Nanobody designs against an unannotated Caldilineaceae protein

A phenylalanine in a loop near the target's N-terminus was the most distinctive residue of this site, with nanobody side chains gathered around it. The target was an unannotated protein, possibly a single domain, from a Caldilineaceae bacterium. All structures and binding effects here came from computation, with nothing measured.

Target sequence: MVAFQVPETFGELTLVTEQFIEAAHGANIAVHVWTINDTESMERLISLGVDGIISDRPSLLTSVLGSQAWDGTR

Starting nanobody: QVKLEESGGGSVQTGGSLRLTCAASGRTSSIFVMGWFRQAPGKEREFVSGITSDGSNTGYADSVKGRFTISRDNAKNTVDLQMNSLKPEDTAIYYCAAGVIRARPHTPYLEDYWGQGTQVTVSS

Numbering is sequential along each chain and follows no antibody scheme. The phenylalanine, target F10, was met by binder V33 in CDR1, F37 and F47 in the framework, and A97 in CDR3. Binder F32 lay against target L15 and helical F20, while N57 in CDR2 touched target L13 and hydrogen-bonded to the backbone of T14. CDR3 also ran along the target strand from V2 to V6. Each design was made from the best so far, the incumbent, and compared with it.

1. The predicted verdict on P108Y with L110D, both in CDR3, was essentially unchanged binding. Binder P108 had covered target V2, A3 and F4 and made a backbone hydrogen bond with Q5, whereas the tyrosine only rested against Q5. The aspartate gave up the leucine's greasy contacts with target F4 and P7. Binder T107 may have compensated, since it gained backbone bonds with target A3 and Q5 and contact with F4. The starting design stayed.

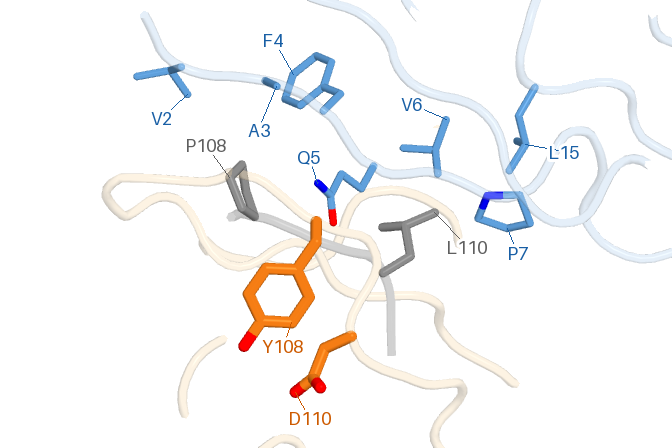
P108Y and L110D beside target V2 to P7, with old side chains in gray, new ones in orange and target residues in blue. Here and below, any dashes link polar atoms that lie close in one sampled model; the description keeps to bonds found in a majority of the models.

2. V33K, in CDR1, amounted to a large downgrade in predicted binding. The valine had sat against target F10 and L15, and with lysine there the nanobody could not be placed reliably. I inferred that the long side chain did not fit this nonpolar spot, and burying a charge may have added to the cost. Valine was retained.

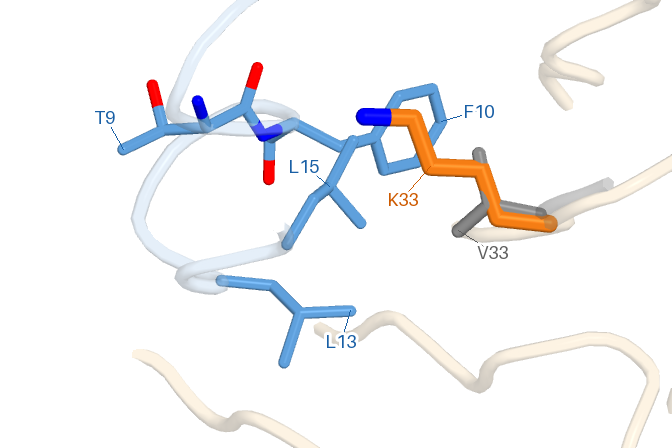
V33K laid onto the earlier design's pose, with target T9, F10, L13 and L15.

3. As for V33F with G35Y, both in CDR1, predicted binding suffered badly. The valine's contacts with target F10 and L15 and the glycine's slight touch on F10 gave way to an uncertain binding mode. Two new rings probably crowded the space that F10 occupied, though I could not apportion the blame. Neither edit was kept.

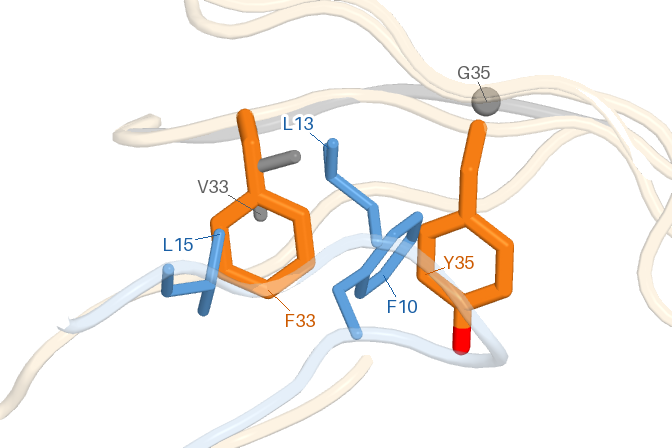
V33F and G35Y laid onto the earlier design's pose, with target F10, L13 and L15.

4. F32D in CDR1 with Y109W in CDR3 likely made a looser binder than the incumbent. Binder F32 had covered target L15 and F20, while Y109 only grazed F4 and Q5. No dependable arrangement emerged for the edited complex. Putting a carboxylate against a hydrophobic patch seemed the likelier problem, but the tryptophan's bulk could have contributed. The pair was dropped.

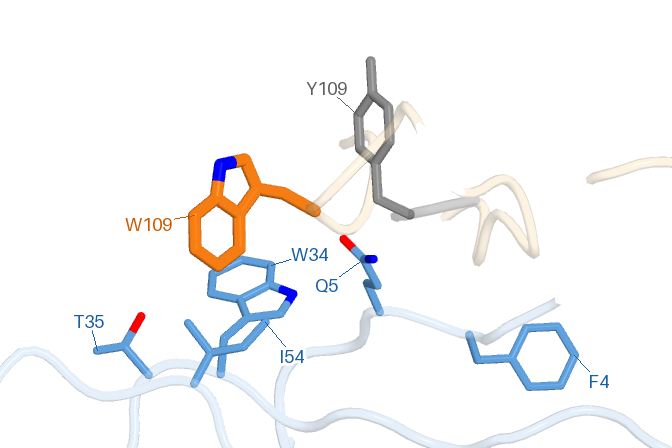
Y109W with target F4, Q5, W34, T35 and I54.

5. Y109I, in CDR3, came out probably indistinguishable from the incumbent in predicted binding. The tyrosine had brushed target F4 and Q5, and the isoleucine brushed only Q5. With so little contact either way, the ring and its hydroxyl appeared to contribute little. The incumbent stood.

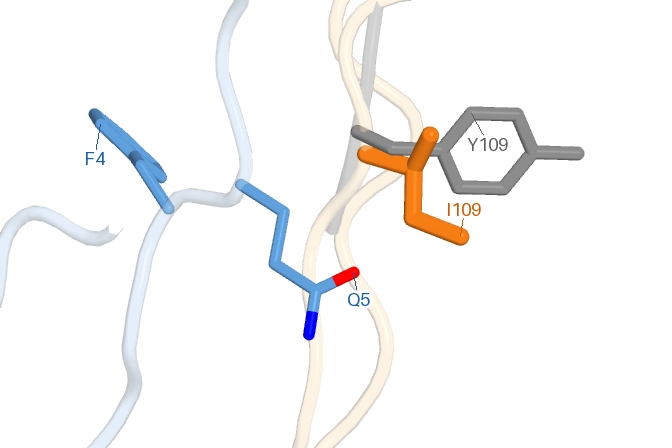
Y109I beside target F4 and Q5.

6. The computed outcome for Y109P with L110F, both in CDR3, was a wash. The pose shifted, taking position 109 from the fringe of the target strand onto F10 and L15, and position 110 from target F4 and P7 onto F10 and L13. Meanwhile binder F47 and N57 lost target L13, and A97 lost F10. One set of hydrophobic contacts had apparently been traded for another of similar worth, and the edits were not adopted.

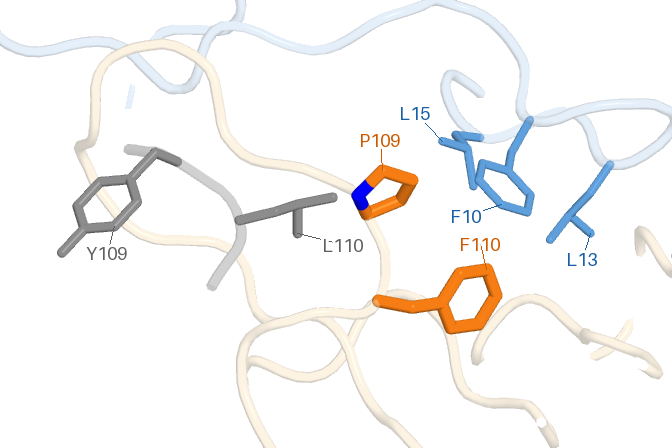
Y109P and L110F with target F10, L13 and L15, the old binder laid onto the new pose.

7. For P108Y alone, the predicted verdict was improved binding. This CDR3 tyrosine lay against target V2 and F4, kept the backbone hydrogen bond with Q5 and added one with A3, although binder I101 lost contact with F4. Proline has no amide hydrogen to donate, so replacing it plausibly let CDR3 pair more fully with the target strand. By comparison, L110D seemed to have cancelled this benefit in design 1. This became the incumbent.

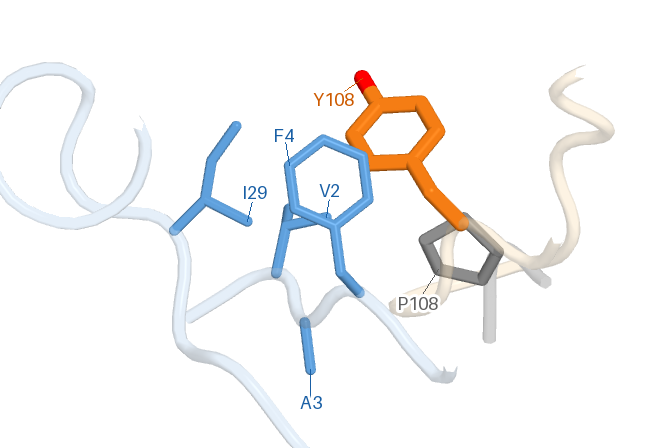
P108Y with target V2, A3, F4 and I29.

8. P105G, in CDR3, was best read as a neutral edit for predicted binding. Neither residue held a lasting contact with the target. Glycine allows far more backbone freedom than proline, but that seemed to matter little away from the interface. The proline stayed.

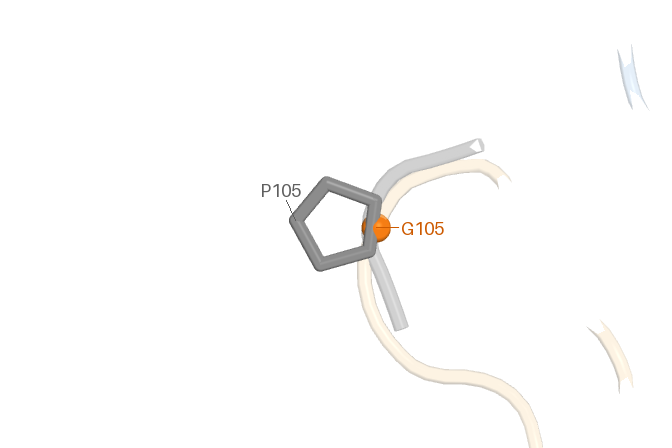
P105G, with no target residue close enough to be drawn.

9. With G50Y in CDR2 and Y108F in CDR3, predicted binding fell sharply. Binder G50 had just touched target L13, and Y108 had been paired with the strand, but the variant had no trustworthy placement. Y108F removed only a hydroxyl, whereas G50Y put a whole ring where there had been no side chain. I therefore suspected crowding near target L13, though neither edit was isolated. Both were discarded.

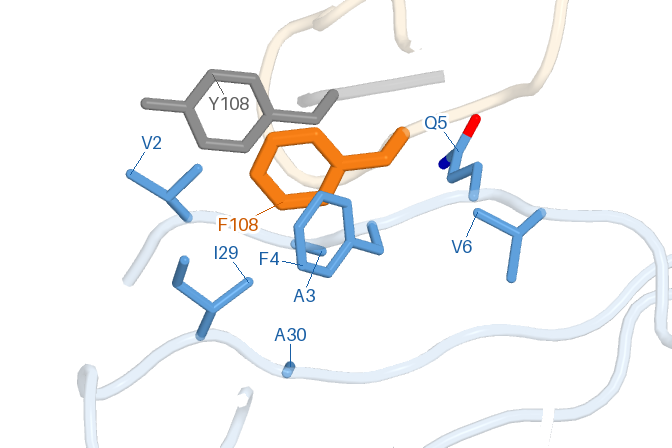
Y108F laid onto the earlier design's pose, with target V2 to V6, I29 and A30.

10. V33M in CDR1 with A98L in CDR3 was predicted to give a far looser binder. The valine had contacted target F10 and L15 and the alanine had skimmed F10, and after the edits the docking was uncertain. Both replacements were hydrophobic, which pointed to size as the difficulty. Each larger residue tried at binder position 33 had accompanied a heavy loss, although only lysine was tested alone. The incumbent was unchanged.

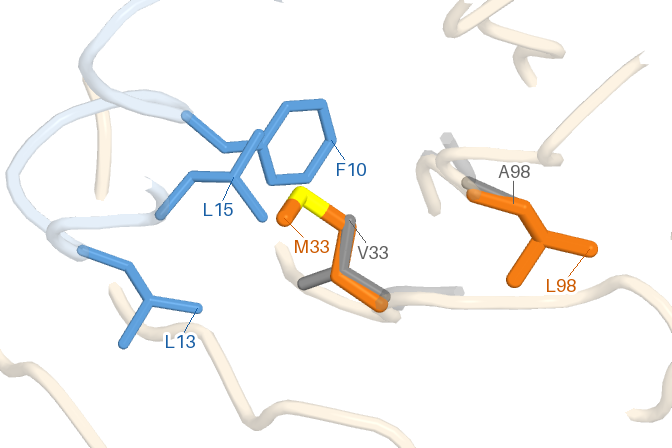
V33M and A98L with target F10, L13 and L15.

11. I51Y with N57D, both in CDR2, registered as probably looser than the incumbent. Position 51 only grazed target L13 before and after. The aspartate still lay against L13 but lost the asparagine's hydrogen bond to the backbone of target T14, and binder F47 came off F10. The new charge or the larger ring might have unsettled the framework's hold on the target loop. The edits were set aside.

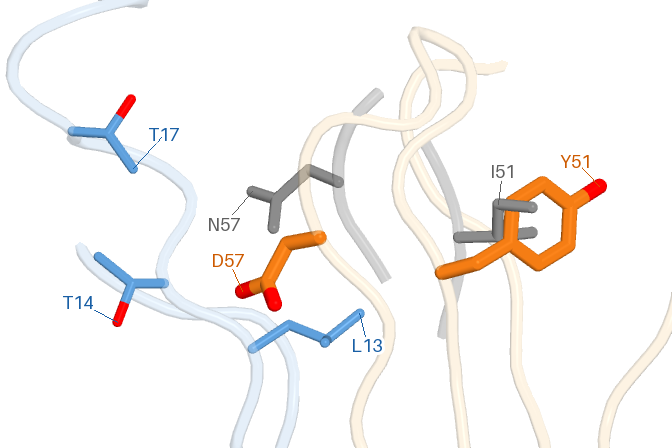
I51Y and N57D with target L13, T14 and T17.

12. Against the incumbent, the computed outcome for F32V in CDR1 with N57V in CDR2 was a loss. V32 no longer reached target L15 or F20, and V57 kept L13 without the bond to T14. Binder F47 and A97 both lost target F10, while I101 regained F4. The thinner hydrophobic cover was a reasonable explanation, in keeping with design 4, although F32 was never edited alone. Neither valine was kept.

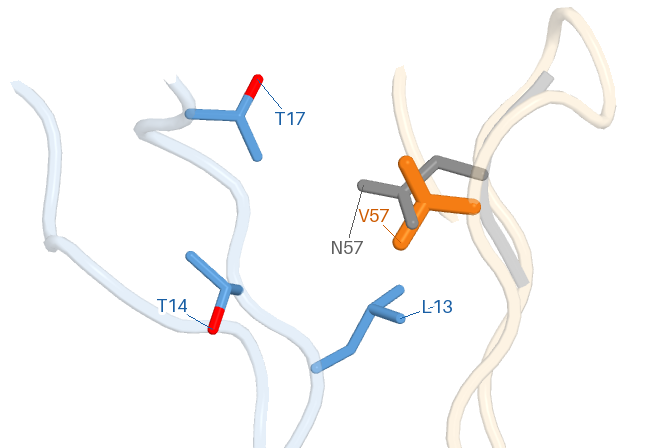
N57V with target L13, T14 and T17.

13. On T107L with Y108L, both in CDR3, the predicted verdict was better binding. L107 rested on target Q5 as the threonine had. L108 preserved the tyrosine's contacts with target V2 and F4 and its backbone bonds with A3 and Q5, so those did not require a ring. Binder I101 and L110 both picked up contact with F4, suggesting that CDR3 had closed more snugly around it. The pair went forward together as the new incumbent.

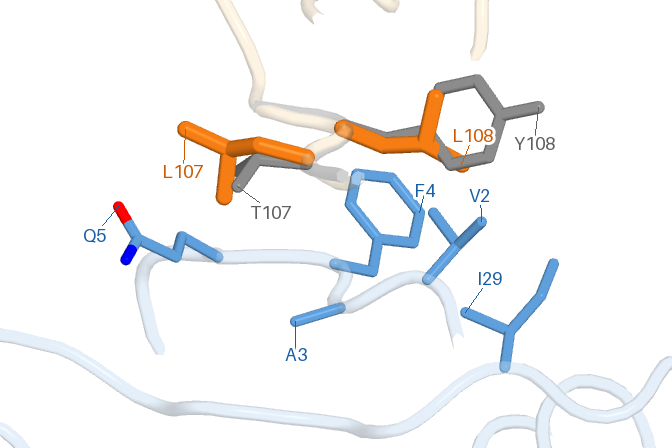
T107L and Y108L with target V2, A3, F4, Q5 and I29.

14. G99L with D112E, both in CDR3, counted as an upgrade to predicted binding. The glycine had scarcely reached target F10, whereas the leucine settled against its ring. Position 112 made no persistent target contact with either acid. Binder L110 gained target V6, and F47 lost L13. The leucine probably filled spare room beside F10, though an indirect effect of the glutamate could not be excluded. Both edits were carried forward.

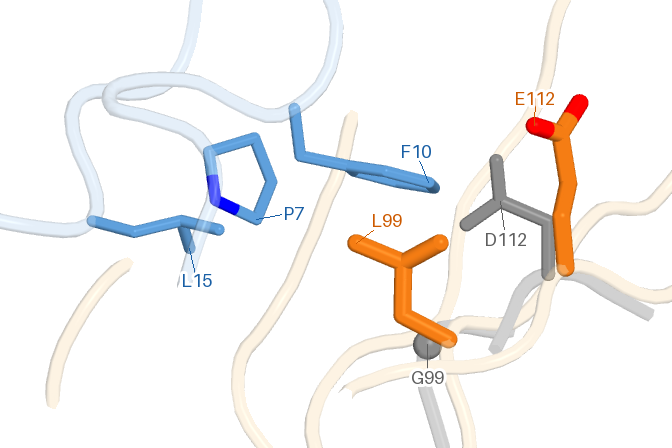
G99L and D112E with target P7, F10 and L15.

15. With M34T in CDR1 and N57S in CDR2, predicted binding was largely unaffected. Position 34 had only a marginal contact with target F10 in either form. The serine merely brushed target L13 and lacked the hydrogen bond to T14, which hinted that the asparagine's interactions were dispensable. The incumbent remained.

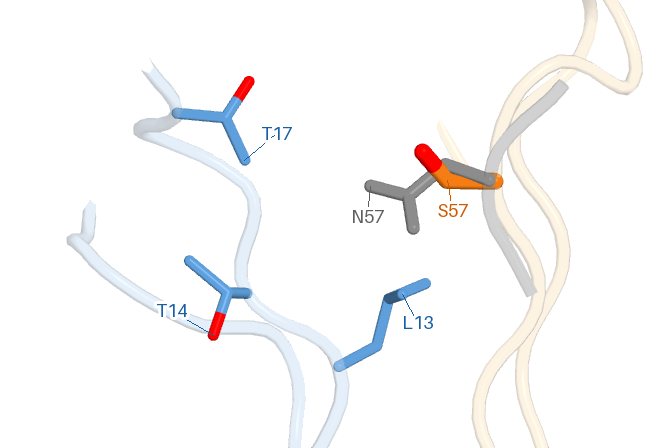
N57S with target L13, T14 and T17.

16. N57S in CDR2 with A103R in CDR3 likely left the binder neither tighter nor looser. The serine again gave up the bond to target T14 and most of the contact with L13. Position 103 stayed clear of the target as alanine or arginine. Binder D62 came close to target E12, a like-charge pairing with no evident net cost. Neither edit was taken up.

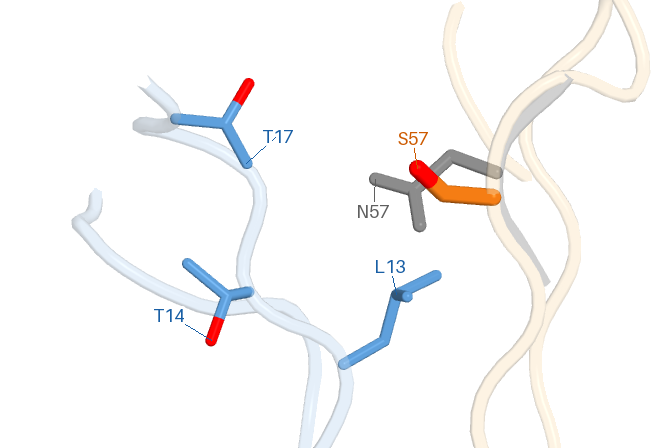
N57S shown beside target L13, T14 and T17.

17. N57S by itself, in CDR2, also looked indistinguishable from the incumbent in the prediction. Contact with target L13 thinned, the bond to T14 disappeared, and binder D62 again approached target E12. With the edit isolated, that hydrogen bond appeared to be worth little, so its loss alone was unlikely to explain designs 11 and 12. Asparagine was retained.

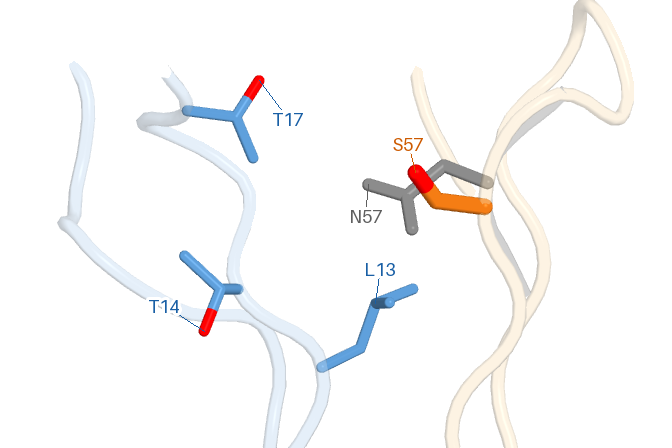
The single edit N57S with target L13, T14 and T17.

18. The computed outcome for I101F with L108V, both in CDR3, was a loss relative to the incumbent. F101 contacted target F4 as the isoleucine had. V108 kept F4 and the backbone bonds with A3 and Q5 but no longer reached target V2, and binder L110 lost F4. The valine may have been too short, or the new ring may have displaced L110. Both edits were rejected.

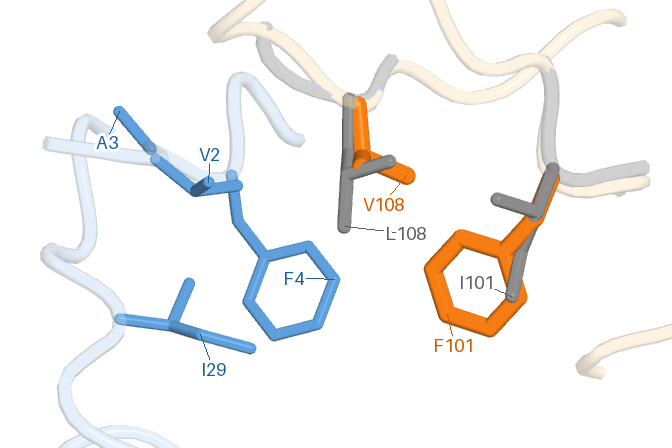
I101F and L108V with target V2, A3, F4 and I29.

The best overall was design 14, carrying G99L, T107L, P108L and D112E. It was predicted to bind far better than the starting nanobody, with moderate confidence in the modelled interface.

Final nanobody: QVKLEESGGGSVQTGGSLRLTCAASGRTSSIFVMGWFRQAPGKEREFVSGITSDGSNTGYADSVKGRFTISRDNAKNTVDLQMNSLKPEDTAIYYCAALVIRARPHLLYLEEYWGQGTQVTVSS

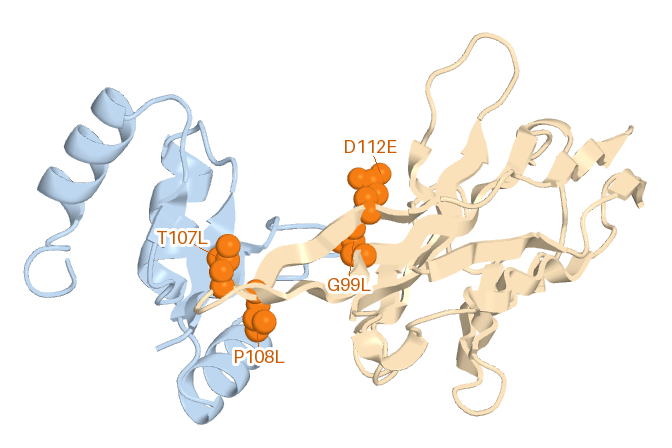
The whole final complex, with the target in pale blue, the binder in pale orange and side chains that differ from the start as orange spheres.

The predictions favored a close hydrophobic fit around target F10, supplied by binder V33, F37, F47, A97 and L99. Position 33 did best as a compact valine, while position 99 had room for leucine. A large nonpolar residue at binder position 32, here phenylalanine, suited target L15 and F20.

Along the target strand, the predictions favored backbone pairing backed by aliphatic side chains. Binder H106 bonded to target A3 through the backbone, as L108 did to A3 and Q5. Position 108 seemed to want a free amide hydrogen and enough length to reach target V2. Binder I101, L108 and L110 surrounded target F4, with L110 extending to V6 and P7 and L107 resting on Q5.

Binder positions 103, 105 and 109 tolerated some change, as did 34 and, with serine, 57. The predictions argued most clearly against lysine at 33. On the less certain evidence of paired edits, they also disfavored other large residues there, added bulk at 35, 50 or 98, a small residue at 32, and acids at the hydrophobic positions 32 and 110.